The target was a GatB/YqeY domain-containing protein from the Rhizobium/Agrobacterium group: MTTKTELHDRIKADIDTAFRAGEKHRTDVLKTLISDAVTLAKKDEDRLPTNIEIVALLRKFIANAATMAAAFDKDGRAEKASLARAEIVILTGYLPPEVSADDIRAFLEGLKASGDIAIGPKGLGDAVKALKAKYGDAFDGKTMTPIAKEVVAG

The starting design was a 67-residue minibinder: QSEEEAKLLVRLVKNGPSDKEIDRVLRSMGFTDEDIEDIKNFIKELGDLPEEELIEILEDLIEMMRS

Here is the predicted structure of the unmutated complex.
Amino acid sequence: MTTKTELHDRIKADIDTAFRAGEKHRTDVLKTLISDAVTLAKKDEDRLPTNIEIVALLRKFIANAATMAAAFDKDGRAEKASLARAEIVILTGYLPPEVSADDIRAFLEGLKASGDIAIGPKGLGDAVKALKAKYGDAFDGKTMTPIAKEVVAG
Amino acid sequence: QSEEEAKLLVRLVKNGPSDKEIDRVLRSMGFTDEDIEDIKNFIKELGDLPEEELIEILEDLIEMMRS
């Protein structure tokens, strides 16, 4: 694992840029994200949040914003729905490139064929560890674990 | 089998009750000694994942063990 906190610094710099440009919503969204990431990272020790931790929070915030946008549409609150969708756009810009399901499956099937991961429940841990190693910041348990589960089941 | 079981297990392993207490809790959930070691190793090896992701993956592991 190489330099693993540069996303924190990038977002912090973008907060300053957004503030100076008068972009209040972008500033508030990014400040909230970084505040939560810093709080989470300092739970056990004084350190910066890692890229993996920030990406996980990005995905959580995006999912929450999508839920909120749908709820606001249902309630006829078009302006609030638009703000929630703008939050999705802002945060999506920090996500690593999406990894295709076919690529993930091919990678894991190769490891299974070579014997590098076991079949069955024990193989799930091996597969997740291998996915983290290959994809780094792009690792997403919600999309990748179901594929790993299928591959190790047989 | 529940999300609640996965949450409890992650907190137990990360927050440091004795190995005997962890083993006792896992046995009360119906796991064999072999499964218990697999679960503990899983949580330790993936411990740098955000807690919410670890819980979701562990939930899947438990379901596979019980299938």

The site was mostly helical, with a greasy patch around the target's Pro121, Val128 and Phe139, ringed by lysines. The binder met it with its third and fourth helices and the loop between them. Every structure and outcome here was computed rather than measured. Each mutant was built on the best design so far, the baseline, and compared with it.

The first mutant took on lysine in place of Glu56 and arginine in place of Ile57, and its predicted engagement was badly impaired. Glu56 had formed a salt bridge with the target's Lys142, while Ile57 had rested on Val128 and Thr145. No reliable pose emerged, perhaps because one positive charge now faced a lysine and the other a largely nonpolar surface.

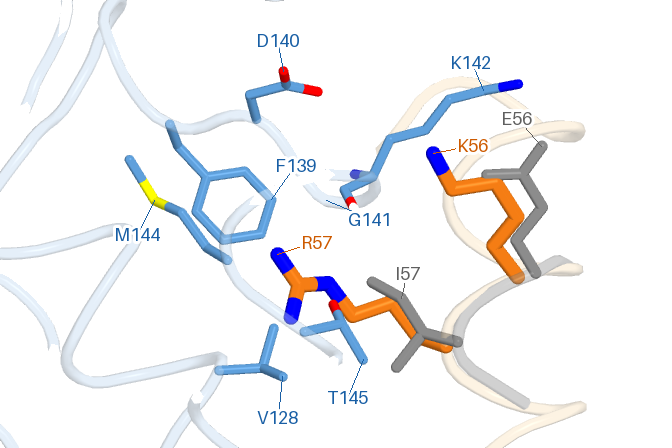
Arg57 and Lys56 overlaid on the baseline pose near the target's Val128, Lys142 and Thr145, with old side chains gray, new ones orange and target residues blue. These views use one predicted model apiece and draw its polar contacts as dashes; the description keeps to bonds found in a majority of the models.

Given tryptophan in place of Pro50, phenylalanine for Glu53, isoleucine for Asp60 and tyrosine for Met64, the binder was expected to bind far worse. Its placement became uncertain. Asp60 could no longer pair with the target's Lys149, and rigid rings may have fitted poorly where Pro50 had met Ile52 and Ala56, and Met64 had met Pro121 and Val152.

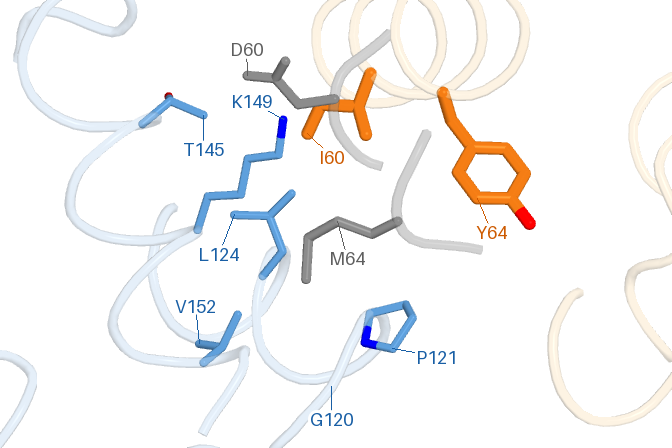
Tyr64 and Ile60 overlaid on the baseline pose by the target's Pro121, Lys149 and Val152.

With phenylalanine in place of Leu46, alanines for Leu49 and Glu52, and glutamine for Glu56, predicted affinity came out behind. The leucines had both leaned on the target's Lys132, and the glutamates had paired with Lys60 and Lys142. Lost charge and altered packing were both plausible causes, but the model was too unsure to separate them.

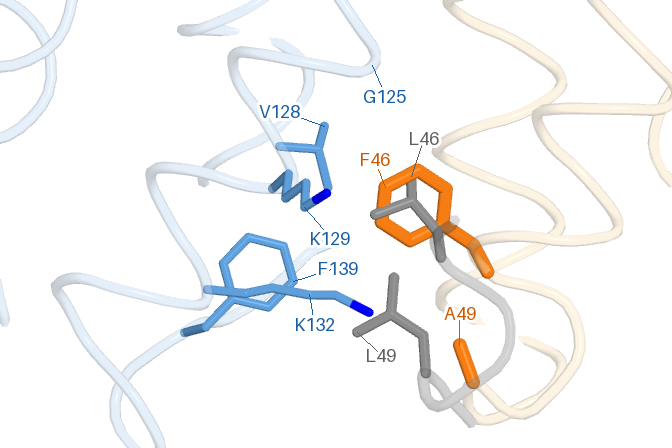
Phe46 and Ala49 with the target's Val128, Lys132 and Phe139.

Methionine in place of Glu45, isoleucine for Leu46, alanine for Glu51 and tyrosine for Asp60 sharply weakened modelled engagement. Glu45 had only grazed the target, but Glu51 and Asp60 had formed salt bridges with its Lys43 and Lys149. Removing those acids may explain why no convincing complex appeared.

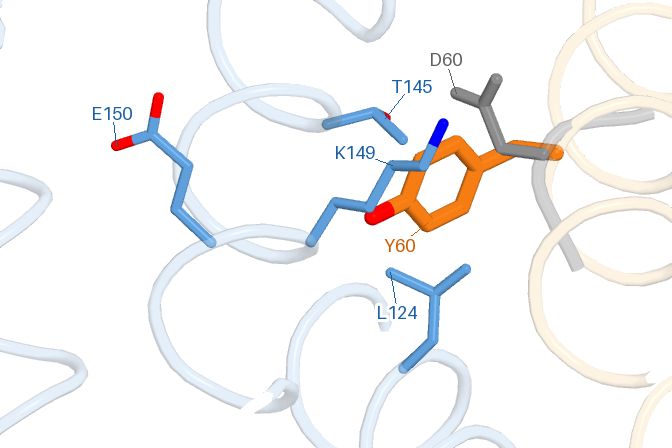
Tyr60 superimposed on the baseline pose near the target's Thr145 and Lys149.

A mutant with tryptophan in place of Phe42 and phenylalanine in place of Glu53 was predicted to bind worse. Phe42 had lain against the target's Gly125, where a larger ring might not fit. Removing Glu53 should have eased repulsion from the target's Asp140, yet the pair gave no dependable pose.

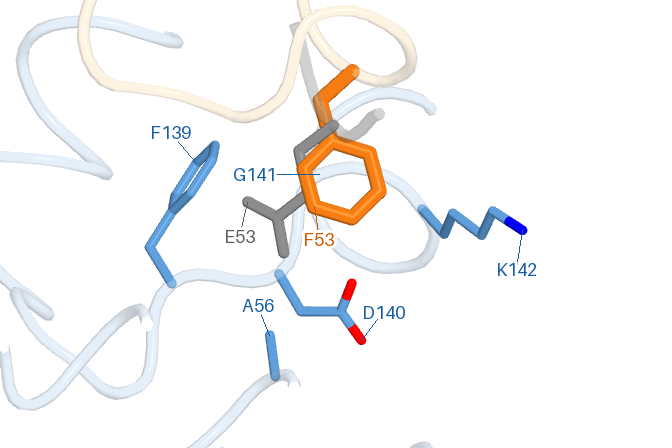
Phe53 beside the target's Phe139, Asp140 and Lys142.

With lysine in place of Leu49 and aspartate in place of Glu51, computed affinity fell far behind. Leu49 had touched the target's Lys132 and Phe139, so a lysine there risked repulsion, and the shorter acid may have struggled to reach Lys43. The model could not settle on an arrangement.

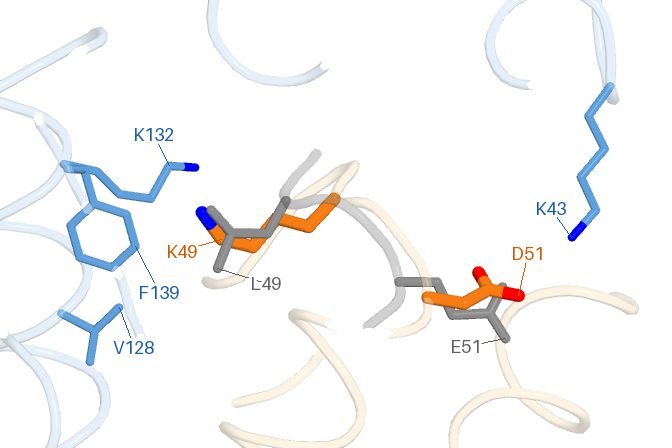
Lys49 and Asp51 laid over the baseline pose near the target's Lys43, Lys132 and Phe139.

Phenylalanines in place of both Glu51 and Glu53 impaired predicted engagement. The salt bridge to the target's Lys43 was no longer possible, and there was no trustworthy pose to show the rings gaining anything in return.

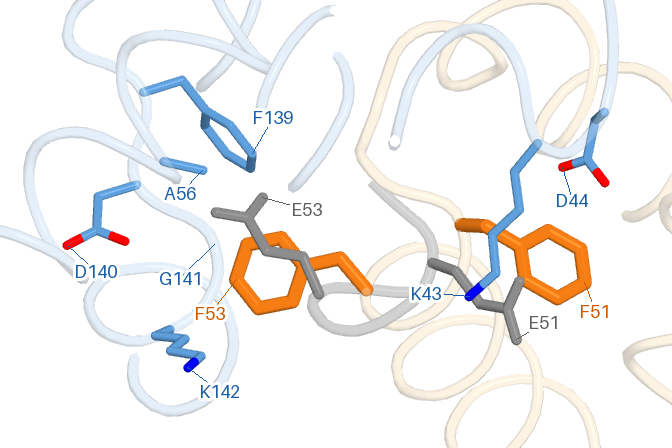
Phe53 and Phe51 with the target's Lys43, Asp44 and Asp140.

Given tryptophan in place of Asp48 and methionine in place of Ile57, the binder was expected to bind far better. Asp48 had formed a salt bridge with the target's Lys132, whereas Trp48 spread across Met1, Val128, Lys132 and Phe139. Met57 kept isoleucine's contacts with Val128 and Thr145 and also reached Phe139. A broad ring and a flexible, unbranched chain probably covered more of the greasy patch, though their shares of the gain were unknown. Elsewhere, the binder's Glu34 paired with Lys122 and Phe42 reached Leu124, while Leu49 left Lys132 and Met64 left Leu124. Both substitutions entered the baseline.

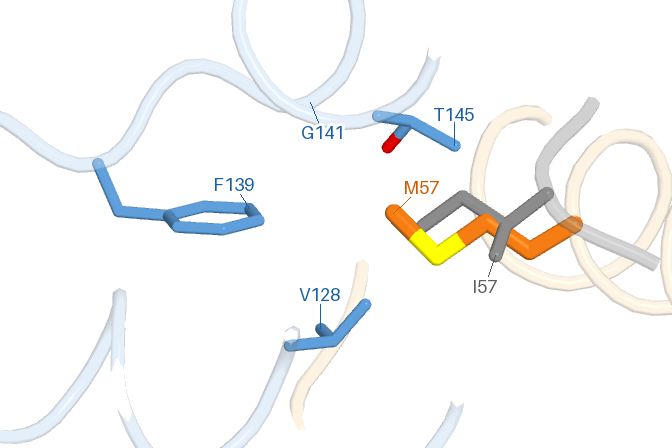
Met57 with the target's Val128, Phe139, Gly141 and Thr145.

With aspartate back in place of Trp48 and tyrosine in place of Leu61, predicted affinity came out far behind, and the pose was unresolved. Losing the tryptophan's packing was an obvious suspect, but tyrosine may also have crowded the target's Pro121, where Leu61 had sat.

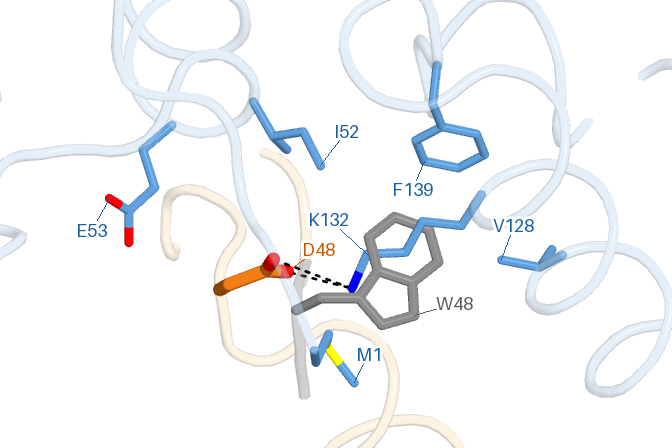
Asp48 near the target's Met1, Val128, Lys132 and Phe139.

Leucine in place of Glu53 and aspartate in place of Leu61 severely impaired modelled engagement. Glu53 had only brushed the target's Ala56, Phe139 and Gly141. Without a firm structure, the easier explanation was position 61, where a charge replaced nonpolar contact with Pro121.

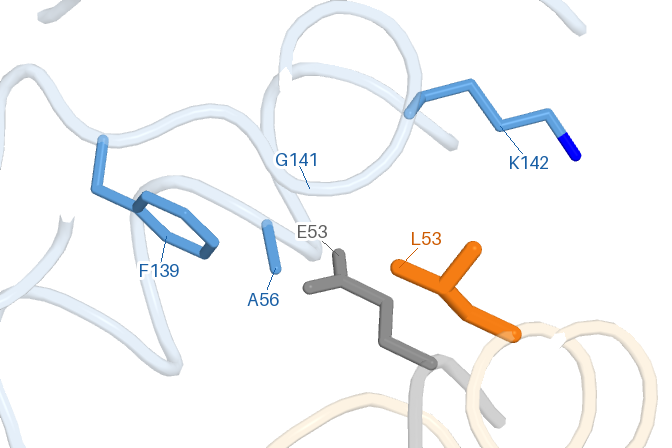
Leu53 near the target's Ala56, Phe139 and Gly141.

The binder with arginine in place of Lys14 and phenylalanine in place of Glu45 was predicted to bind far worse and could not be placed reliably. Lys14 had made no lasting contact. Glu45 lay near the target's Asp126 but had by now paired with Lys129, an attraction phenylalanine could not supply.

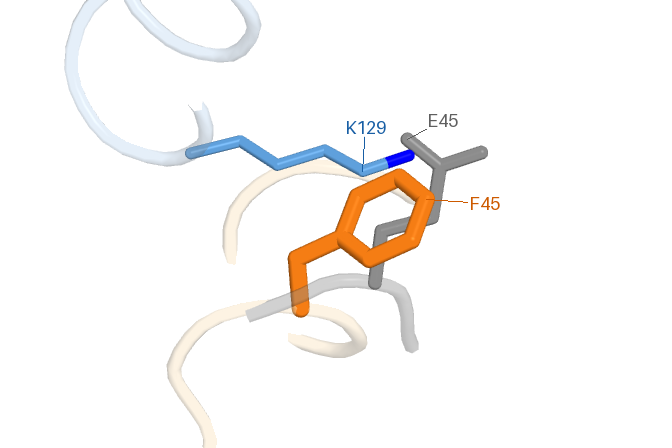
Phe45 and the target's Lys129.

With alanine in place of Glu45, phenylalanine for Trp48, arginine for Glu53 and aspartate for Glu63, computed affinity trailed by a wide margin. This removed the partner of the target's Lys129, shrank the ring on Phe139 and shortened an acid that had reached Lys149. The uncertain model singled out none of these.

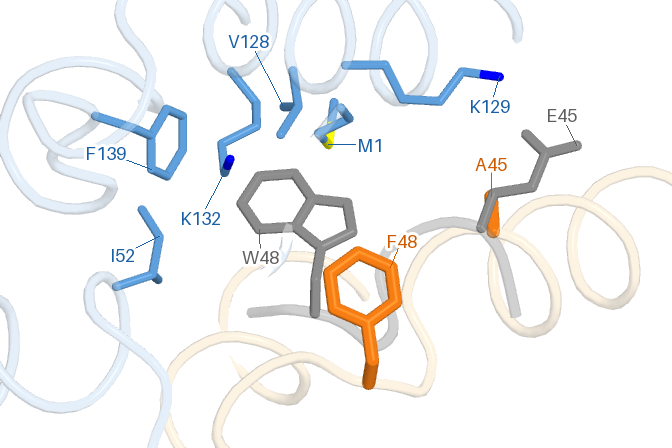
Phe48 and Ala45 overlaid on the baseline pose by the target's Lys129, Lys132 and Phe139.

Glutamine in place of Glu34, methionine for Trp48, tryptophan for Glu51 and asparagine for Leu61 greatly weakened predicted engagement, leaving no credible pose. The acids paired with the target's Lys122 and Lys43 were gone, and the smaller residue at 48 and polar one at 61 probably packed less well.

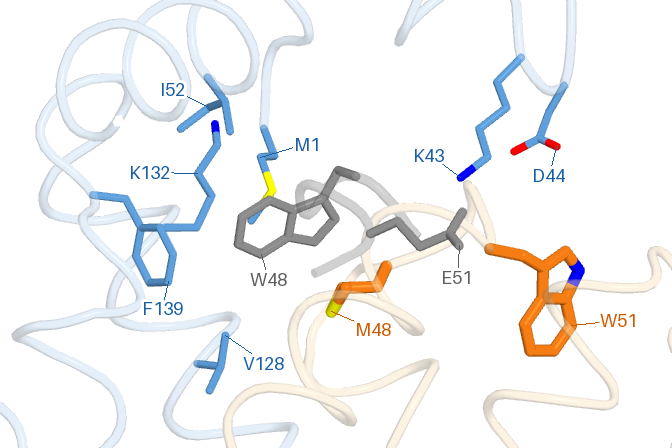
Met48 and Trp51 superimposed on the baseline pose near the target's Lys43, Val128 and Phe139.

Given methionine in place of Lys40, isoleucine for Leu46, phenylalanine for Glu56 and leucine for Met64, the binder was expected to bind better. Glu56 had lost its steady contact by this stage, and Phe56 now lay on the target's Lys142 and Pro146, plausibly because a ring suits proline and lysine's hydrocarbon stem. Leu64 kept Gly120 and Pro121 while trading Lys149 and Val152 for Ala153. Ile46 touched the target more lightly than leucine had, and position 40 stayed out of contact.

The surroundings shifted too. The binder's Glu45 switched its salt bridge from Lys129 to Lys132, Phe42 gained Val128, and Trp48 moved onto the target's Ile52, Glu53 and Ala56. Salt bridges to Lys122 were lost. No single substitution could be credited, and all four joined the baseline.

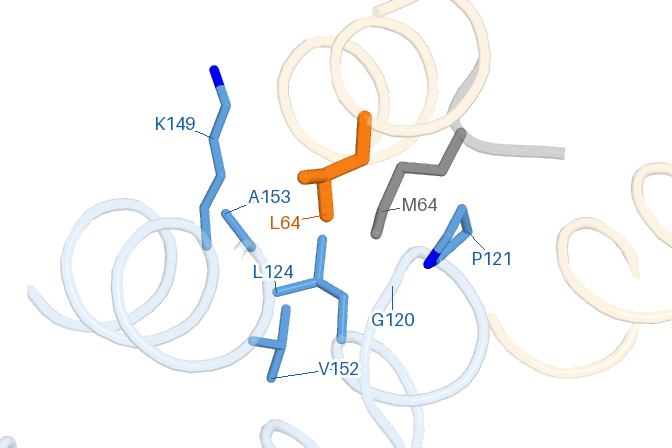
Leu64 with the target's Gly120, Pro121 and Ala153.

With aspartate in place of Glu45 and histidine in place of Glu53, predicted affinity came out far behind. Glu45 had held the target's Lys132 through a salt bridge and a backbone hydrogen bond. The binder's Glu53, though near Asp140, now paired with Arg59 and hydrogen-bonded to the backbone of Gly141. The pose became doubtful, suggesting that reach or negative charge mattered here.

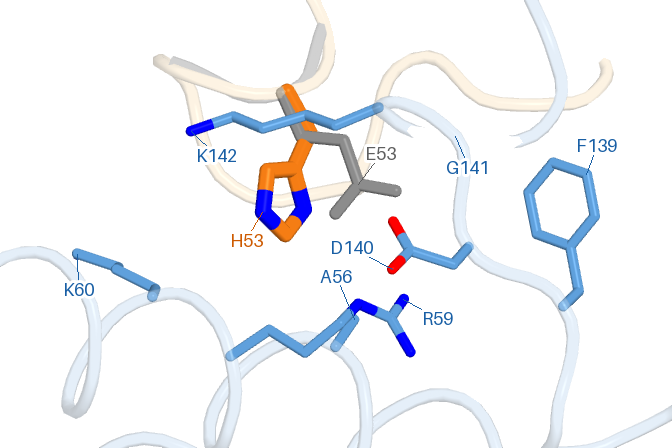
His53 laid over the baseline pose near the target's Arg59, Asp140 and Gly141.

Asparagine in place of Asp38, lysine for Phe56, alanine for Met57 and glutamate for Asp60 badly impaired modelled engagement. No secure pose remained. Alanine probably left a gap over the target's Val128 and Phe139, and lysine brought a like charge toward Lys142. The subtler changes beside Lys122 and Lys149 could not be judged separately.

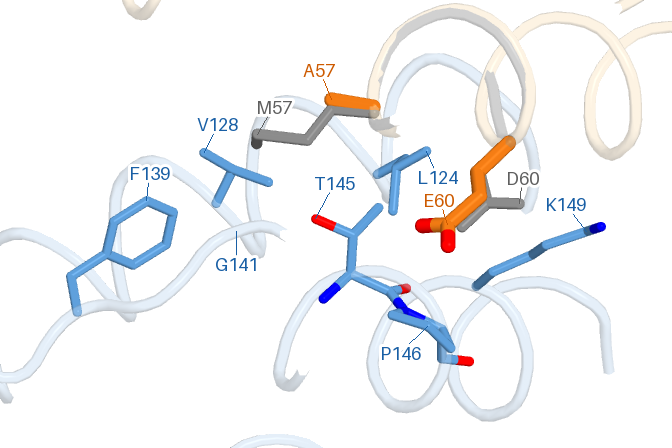
Glu60 and Ala57 overlaid on the baseline pose by the target's Val128, Phe139 and Lys149.

The best design therefore carried Met40, Ile46, Trp48, Phe56, Met57 and Leu64. It had a confidently modelled interface and was predicted to bind far better than the start: QSEEEAKLLVRLVKNGPSDKEIDRVLRSMGFTDEDIEDIMNFIKEIGWLPEEELIFMLEDLIELMRS

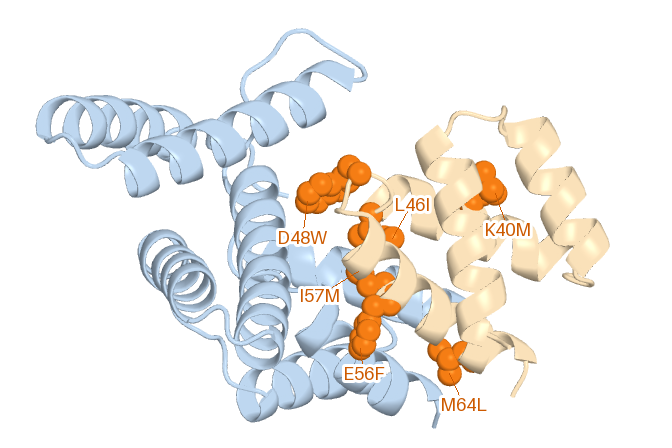
The final complex, with the target pale blue, the binder pale orange and side chains that differ from the start as orange spheres.

For this target, the predictions favored a nonpolar core: binder Phe42 against Leu124, Gly125 and Val128, a flexible methionine at 57 over Val128 and Phe139, and Leu61, Leu64 and Met65 around Pro121. They also favored aromatic rings nearby, with tryptophan at 48 and phenylalanine at 56. Around that core, they favored binder acids facing the target's positive charges: Glu45 at Lys132, Glu53 at Arg59, and Asp60 and Glu63 at Lys149.

The predictions argued against positive charges at 49, 56 or 57, polar residues at 61, smaller side chains at 48, and stripping acids from the rim. Since every mutant combined substitutions, these preferences are best read as patterns across designs, with the effect of each individual position still uncertain.